Side-chain swaps in a minibinder against an ABC transporter domain

The target was a bacterial ABC transporter domain-containing protein.

Target sequence: MSEILKLKSVSRHFSGLKALSDVSLSIAKGEVLGLIGPNGAGKTTLVNVVTGVTPASSGTVTFAGQDITRVKTYQSARLGLSRTFQIVQPFAELSALDNVAAAALFSQPNESLKSARESARERLAFVGLEAQSDQPAATLTLAMRKRLELAKALAMRPKLLFLDEVNAGLNSAEVERATRLIHELAASGITIVMIEHLMKVVLNVCTRIVVLHNGRLIADGLPRDVIKNPAVVEAYLGQQYAQRAGAHG

Starting binder sequence: MSETVKQLVAGAFAAMFGIDDDVPEEEAKEIVDDIFDNNPDLQGENAEEDKAEILRRILELLEAR

The predicted pose of the binder on its target:
């Protein structure tokens, strides 16, 4: 089976706001899918619905052949569907090592605390934080905290990983490092969906992109084709004009 | 059970659900029980007290958001 995730006619309403309207999407194993669109387009809502943070108002979600439409975040994570978070909030008192070991301990039913710490050290080395293993998470820079969140998500051994703006706030060198890590993850066989605003990153790592606008998918295809799509250009021009109109202060 | 281990288990729970998740107390308890069942290092004389303390910390973190 090549399909790992399927949304069929998924909608989500919040007191009259149609955050998602009739969204259908299939994701194949091994894809690196860019989920892009103007601010307020529904990207976070889509991830929240798929991961079980909030239920769909209608439609179905299937993951690895199993209907997960009503499955809670805890259950989806154990099925191999993990995410990083847009706002990084590690346990400040725990070391970087113990933050990652905690994730391993949960997701692996037969994992001992000792084994979880060994696995966590390997994940920290992968993301370039081994030297910070014993540091309290509170002392990490923004770039380090984002790499820590990635290590935590990887410790859960995902089949499908949602990356939510992992490059936000990073300088060029940090973005390049994060991009190399994403390439390595994809090469290892993890299916990746990433919310990303940096078009350079999208064109570099994504095998496919989909565009949300006003809660609807308006484009789906190869990155270079989608960025030229007139509907996509119009959606972003609308955002550009709105930003200029609001730029007073 | 050491204070560090209690915080580690609470961290595992929060890492999986994010701070915005709505998690019923019974699901939180099931997760804690499962972690203890799978970790011999946590099976000391005080295991039931440790489970209850960890659950309390998890619920406090969820309420504080």
């Amino acid at each position: 089976m090549s399909e790992i995730l399927k949304l069929k006619s998924v909608s989500r309403h919040f007191s009259g706001l149609k955050a998602l309207s009739d969204v259908s999407l299939s994701i194949a194993k091994g894809e690196v899918l860019g989920l892009i669109g103007p601010n307020g387009a529904g990207k976070t809502t889509l991830v929240n619905v798929v991961t079980g943070v909030t239920p769909a108002s209608s439609g179905t979600v299937t993951f690895a052949g199993q209907d997960i439409t009503r499955v809670k975040t805890y259950q989806s994570a154990r099925l191999g569907l993990s995410r990083t978070f847009q706002i990084v909030q590690p346990f400040a008192e725990l070391s970087a090592l113990d933050n990652v070991a905690a994730a391993a301990l949960f997701s692996q039913p037969n994992e001992s605390l000792k084994s979880a710490r060994e696995s966590a050290r390997e994940r920290l080395a992968f993301v370039g934080l081994e030297a910070q293993s014993d540091q309290p998470a509170a002392t990490l820079t923004l770039a380090m905290r984002k790499r820590l969140e990635l290590a935590k998500a990887l410790a859960m051994r995902p089949k499908l990983l949602f990356l939510d703006e992992v490059n936000a706030g990073l300088n060029s060198a940090e973005v390049e490092r994060a991009t190399r890590l994403i390439h390595e993850l994809a090469a290892s066989g993890i299916t990746i969906v990433m919310i990303e605003h940096l078009m350079k990153v999208v064109l570099n790592v994504c095998t496919r992109i989909v565009v949300l606008h006003n809660g609807r998918l308006i484009a789906d295809g190869l990155p270079r084709d989608v960025i030229k799509n007139p509907a996509v250009v119009e959606a972003y021009l609308g955002q550009q004009y709105a930003q200029r109109a609001g730029a007073h202060g | 059970m050491s204070e560090t281990v209690k915080q580690l288990v609470a961290g595992a729970f929060a890492a999986m659900f994010g701070i915005d998740d709505d998690v019923p107390e019974e699901e939180a308890k099931e997760i804690v029980d499962d972690i203890f069942d799978n970790n011999p290092d946590l099976q000391g004389e005080n295991a039931e007290e440790d489970k209850a303390e960890i659950l309390r910390r998890i619920l406090e973190l969820l309420e504080a958001r």

Every structure and effect described here was computed, and none was confirmed by experiment.

The first variant was p.Gln7Arg + p.Ile35Trp. Gln7, in the binder's first helix, had rested on the target's Leu94, and Ile35, in its second helix, on the target's Phe106. The pair was predicted to destabilize the complex and was set aside. No reliable binding mode emerged. Tryptophan may have been too bulky beside Phe106, although its effect could not be separated from that of the arginine.

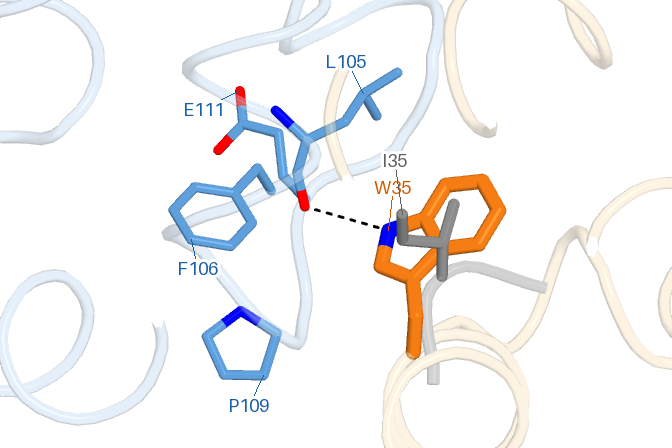
The p.Ile35Trp swap near target Leu105, Phe106 and Pro109, with the old side chain gray, the new one orange and target residues blue. Dashes in these pictures mark polar contacts in a single prediction; only those that persist from model to model count as bonds in the text.

In p.Leu8Ser + p.Met16Val, both swaps fell in the first helix. Leu8 had lain against target Asp98, Ala102 and Leu113, and Met16 against target Phe106 and Met156. The prediction was a less stable complex, with the binder's placement uncertain. A small, polar serine would plausibly leave the leucine's patch uncovered, but the shorter side chain at position 16 may also have mattered in this background.

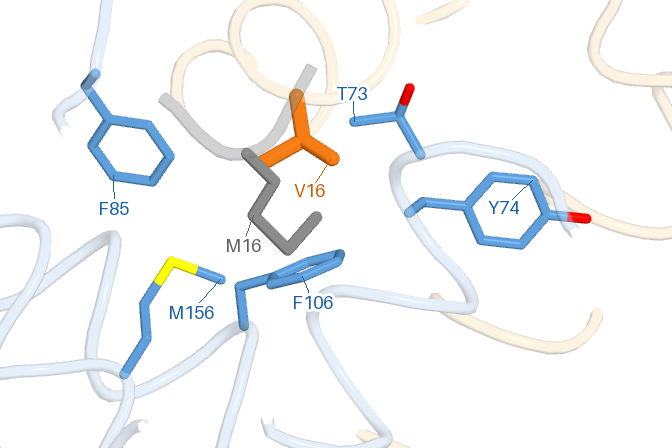
The p.Met16Val swap among target Thr73, Tyr74, Phe106 and Met156.

Next came p.Gln7Lys + p.Asp21Ile, replacing the glutamine on target Leu94 and a loop aspartate on target Thr73. Predicted stability was about the same, and the parent sequence was retained. Lys7 formed a salt bridge with target Glu93 and lay along Phe91 and Leu94, while Ile21 met target Val53 and binder Leu8 reached target Leu105. The added contacts brought no net benefit, perhaps because an exposed salt bridge does little more than repay the cost of displacing water.

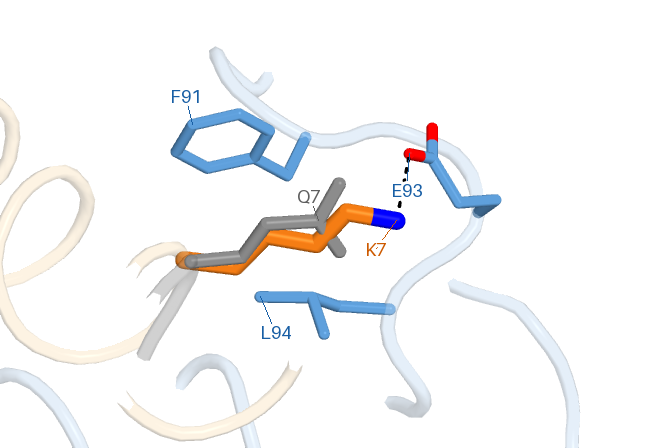
The p.Gln7Lys swap beside target Phe91, Glu93 and Leu94.

The single swap p.Ile31Ala shortened a second-helix residue that had touched target Tyr74 and Phe106. It was predicted to leave stability essentially unchanged and was not carried forward. Alanine kept the contact with Tyr74 and gave up Phe106, suggesting that the isoleucine's extra bulk contributed little here.

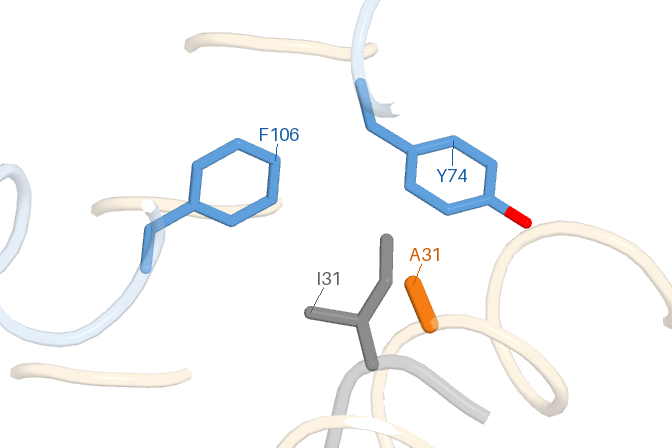
The p.Ile31Ala swap with target Tyr74 and Phe106.

The variant p.Leu8Lys + p.Glu27Asp altered the leucine on target Asp98, Ala102 and Leu113, along with a second-helix glutamate that only grazed target Lys72. Together the swaps were predicted to destabilize the complex, and no dependable arrangement was found. As with serine, losing a hydrophobic side chain at binder position 8 was a likely cause, despite the acidic Asp98 nearby, though neither replacement was tested alone.

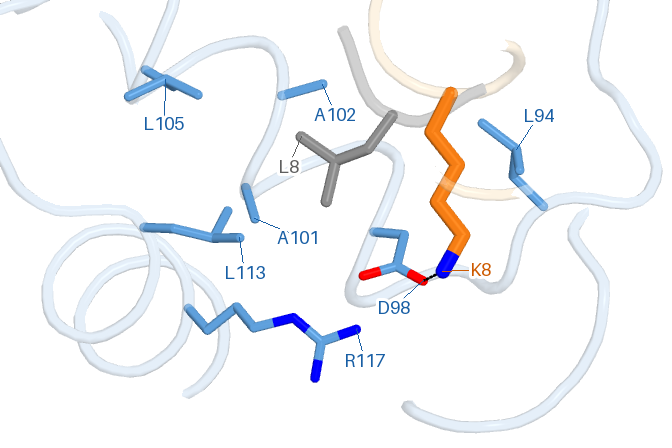
The p.Leu8Lys swap near target Asp98, Ala102, Leu113 and Arg117.

With p.Gln7Trp, a large aromatic ring replaced the glutamine next to target Leu94. The complex was predicted to be about as stable as before, so the parent sequence stood. Trp7 merely brushed Leu94. Binder Asp34 gained target Tyr74, while binder Ala10 and Asn38 lost their respective contacts with target Phe91 and Pro109. The ring apparently found no pocket to fill.

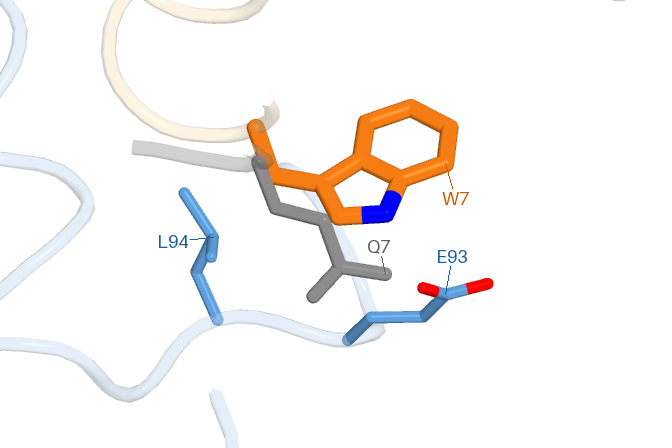
The p.Gln7Trp swap beside target Glu93 and Leu94.

In p.Gln7Ala + p.Phe17Tyr, the same glutamine was trimmed and a hydroxyl was added to a loop phenylalanine that had leaned on target Tyr74. This was predicted neither to stabilize nor to destabilize the complex appreciably, and it was not kept. Ala7 still touched target Leu94, Tyr17 lay on target Thr73, and binder Met16 picked up Tyr74. The contacts seemed to have been redistributed without net gain.

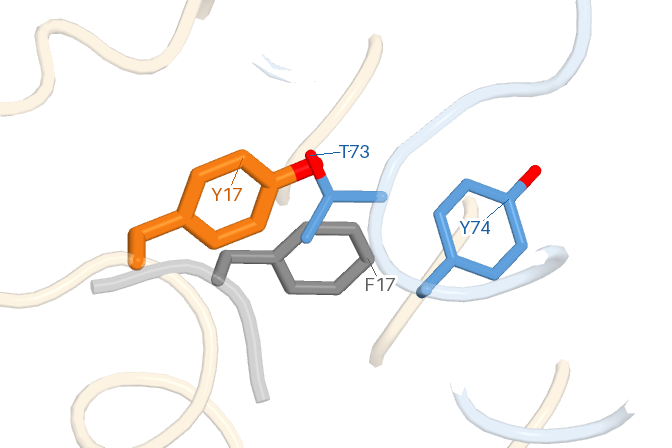
The p.Phe17Tyr swap with target Thr73 and Tyr74.

The variant p.Ala12Met + p.Met16Val changed neighboring turns of the first helix, where Ala12 had touched target Ala102 and Met16 had touched target Phe106 and Met156. It was predicted to stabilize the complex and became the parent sequence. Met12 spread across target Ala102, Leu105 and Phe106, and Val16 sat against target Thr73, Tyr74 and Phe106. Binder Ala15 gained target Ala103 and binder Asp34 gained Tyr74, while binder Leu8 lost Ala102. The flexible methionine probably covered this hydrophobic helix face more fully, with valine leaving it room, but neither swap could be credited alone.

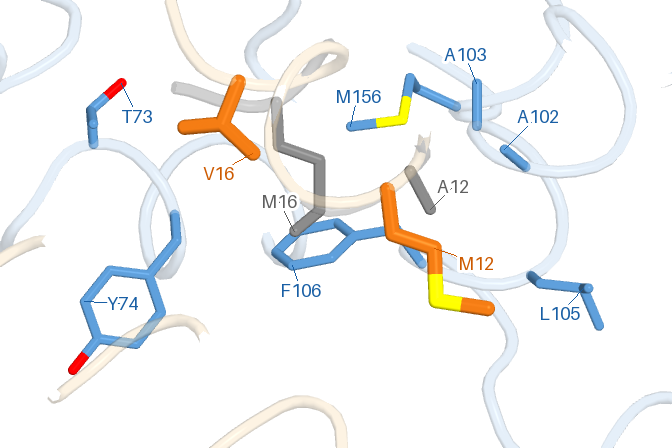
The p.Ala12Met + p.Met16Val swaps among target Thr73, Tyr74, Ala102, Leu105 and Phe106.

On that background, p.Gln7Glu + p.Met12Ala changed a glutamine now only skimming target Phe91, Glu93 and Leu94, and the methionine on target Ala102, Leu105 and Phe106. A large destabilization was predicted, with no trustworthy binding mode. Alanine presumably left the hydrophobic patch underfilled, and the new carboxylate may also have repelled Glu93.

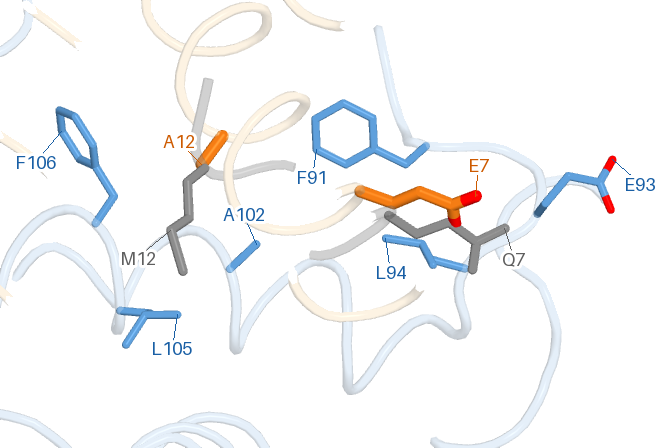
The p.Gln7Glu + p.Met12Ala swaps with target Glu93, Leu94, Ala102, Leu105 and Phe106.

The next pair was p.Phe17Tyr + p.Asp34Leu. In the parent sequence, Phe17 rested on target Thr73, while Asp34 touched target Tyr74 and formed a salt bridge with target Arg78. These swaps were predicted to destabilize the complex severely, and the binder could not be placed with confidence. Because tyrosine had been tolerated earlier, suspicion fell mainly on leucine, which cannot pair with the arginine's charge.

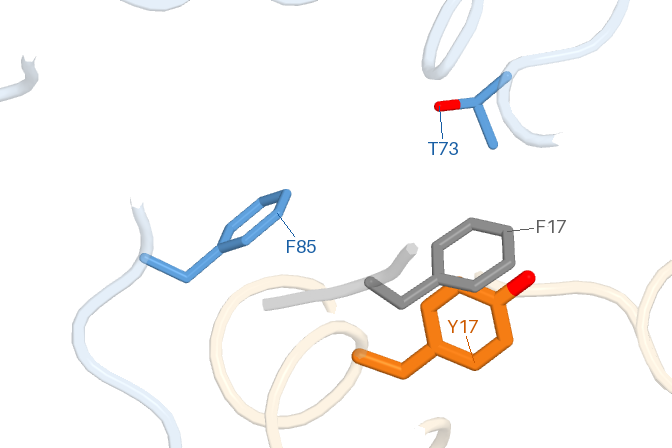
The p.Phe17Tyr swap, laid onto the parent's pose, near target Thr73 and Phe85.

Two acidic groups entered with p.Gln7Asp + p.Asn38Glu. Gln7 had been loosely associated with target Phe91, Glu93 and Leu94, and Asn38, at the end of the second helix, had sat on target Pro109. The complex was predicted to be far less stable, and its geometry was uncertain. Repulsion from Glu93 would fit both acidic replacements at binder position 7, although disturbing the Pro109 contact was another possible cause.

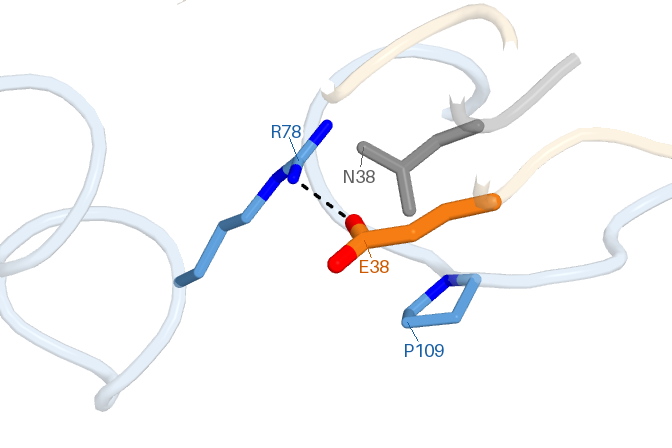
The p.Asn38Glu swap beside target Arg78 and Pro109.

The variant p.Glu3Asp + p.Ala15Arg involved a first-helix glutamate with no consistent target contact and an alanine lying on target Ala103. It was predicted to destabilize the complex greatly and gave no convincing pose. Arginine was the likelier cause, since a long, charged side chain would be hard to fit where a methyl group had met the target.

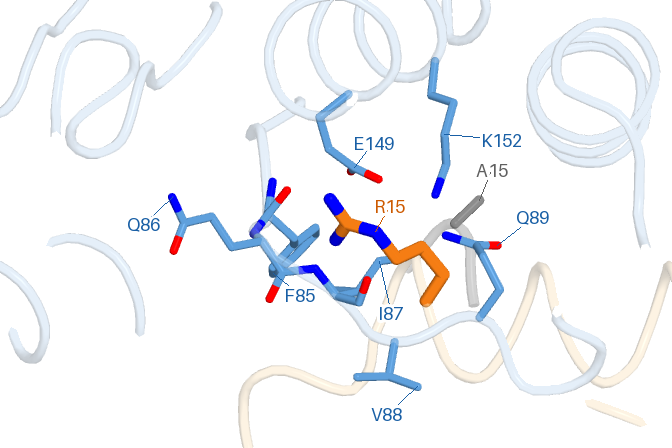
The p.Ala15Arg swap, laid onto the parent's pose, near target Phe85, Gln89, Glu149 and Lys152.

In p.Gly18Glu, a loop glycine in faint contact with target Phe85 acquired an acidic side chain. This swap alone was predicted to destabilize the complex sharply, leaving no contacts that could be trusted. The binder's loop may need the backbone angles that glycine allows, or there may have been no room for glutamate.

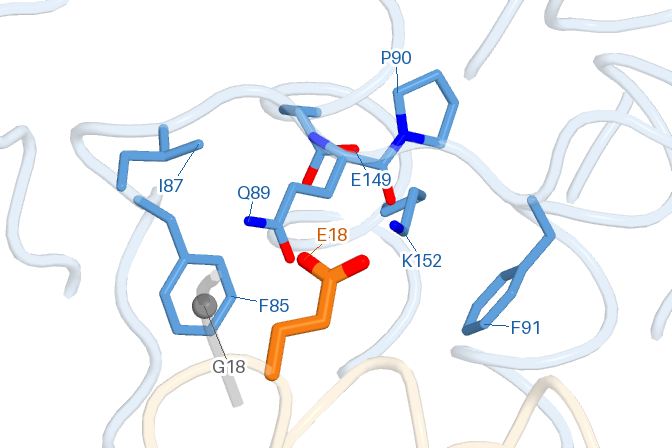
The p.Gly18Glu swap among target Phe85, Ile87, Gln89 and Lys152.

Each swap in p.Val16Ile + p.Asn38Gln added one carbon. Val16 had nestled against target Thr73, Tyr74 and Phe106, and Asn38 against target Pro109. The prediction was a strongly destabilized complex without a well-defined pose. Isoleucine may have crowded a site now shared with binder Met12. Alternatively, the helix end may have needed asparagine, as both variants that lengthened it fared badly.

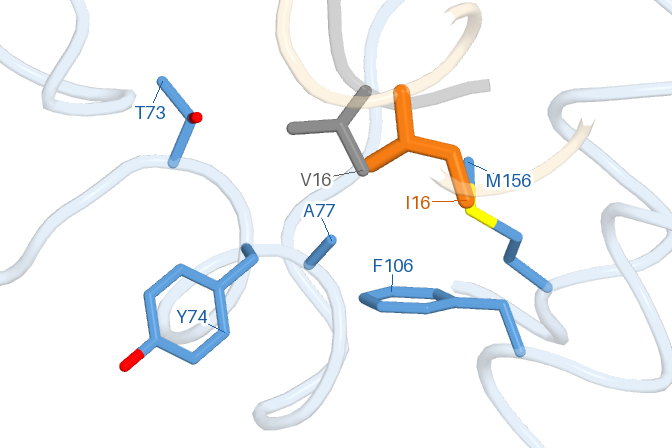
The p.Val16Ile swap among target Thr73, Tyr74, Ala77 and Phe106.

The swap p.Ala10Met lengthened a first-helix residue that had touched target Phe91. It was predicted to stabilize the complex and joined the parent sequence. Met10 had the same partner, so no new target residue explained the gain. Its longer, sulfur-containing side chain probably covered more of the aromatic ring.

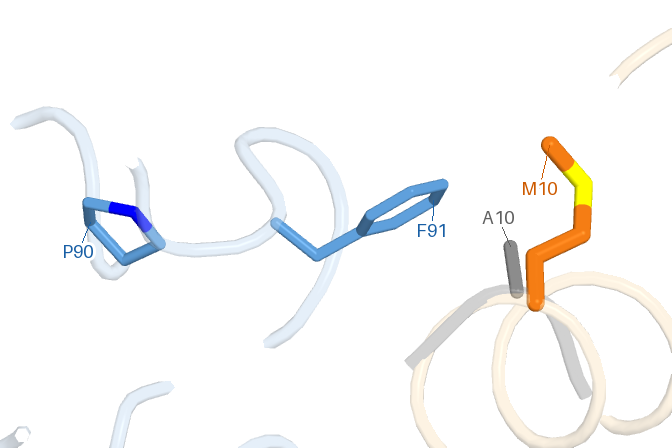
The p.Ala10Met swap beside target Pro90 and Phe91.

The variant p.Phe17Tyr + p.Ile31Ala followed, at a point when Phe17 lay on target Thr73 and Ile31 on target Tyr74. A large stabilization of the complex was predicted, and both swaps were carried forward. Tyr17 contacted both target residues and formed a hydrogen bond to the backbone of Tyr74, which Ala31 still touched. Binder Val16 settled against target Thr73 and Ala77, and binder Asp20 reached target Ile87. Neither swap had helped on the starting sequence, so alanine may have made room for the tyrosine's hydroxyl, although the intervening first-helix changes could also have contributed.

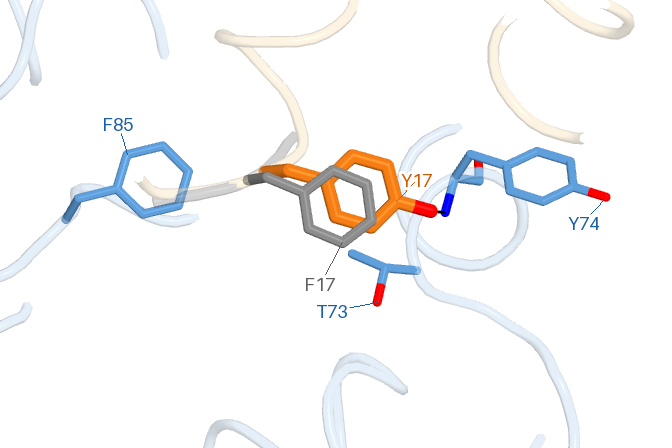
The p.Phe17Tyr swap with target Thr73, Tyr74 and Phe85.

In p.Gln7Phe + p.Ala14Leu, two first-helix positions became more hydrophobic. Gln7 had by now been touching target Phe91 and hydrogen bonding to Glu93, while Ala14 had only just reached target Phe85 and Lys152. Predicted stability hardly moved, and the parent sequence was kept. Phe7 lay against target Phe91, Glu93 and Leu94, and Leu14 also met Phe91. Binder Leu8 gained Leu94, but binder Ile19 lost target Ile87. The new packing may simply have offset that loss and the missing hydrogen bond.

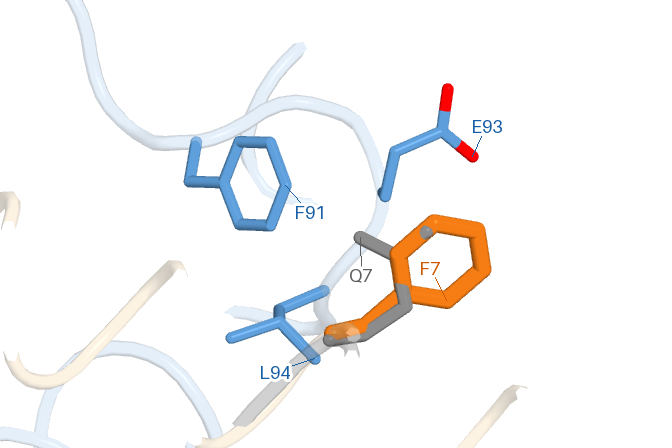
The p.Gln7Phe swap beside target Phe91, Glu93 and Leu94.

The best design overall carried p.Ala10Met + p.Ala12Met + p.Met16Val + p.Phe17Tyr + p.Ile31Ala. Its complex was modelled with confidence and predicted to be far more stable than the starting one.

Final binder sequence: MSETVKQLVMGMFAAVYGIDDDVPEEEAKEAVDDIFDNNPDLQGENAEEDKAEILRRILELLEAR

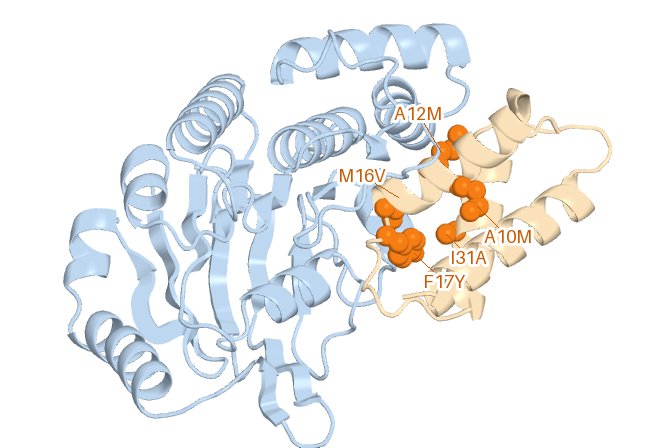
The whole final complex, with the target pale blue, the binder pale orange and side chains that differ from the start as orange spheres.

The predictions favored a binder whose first helix presented a hydrophobic face of carefully matched sizes: Met10 on target Phe91, Met12 across target Ala102, Leu105 and Phe106, Leu8 on target Asp98 and Leu113, and a compact Val16 between target Tyr74 and Phe106. Around Tyr74 they favored the binder's Tyr17, able to hydrogen bond to the target backbone, together with a small Ala31. The binder's second helix kept an acidic Asp34 for target Arg78, an aliphatic Ile35 for Phe106 and a short, polar Asn38 by target Pro109, though these three were probed only in paired swaps.

Binder position 7 accepted side chains from alanine to tryptophan without predicted gain. The clearest change to avoid was glutamate in place of binder Gly18. With less certainty, since each came with a second swap, the predictions also disfavored acids at binder position 7, polar or charged residues at 8, a return to alanine at 12, arginine at 15, isoleucine at 16, loss of the charge at 34, tryptophan at 35 and longer side chains at 38.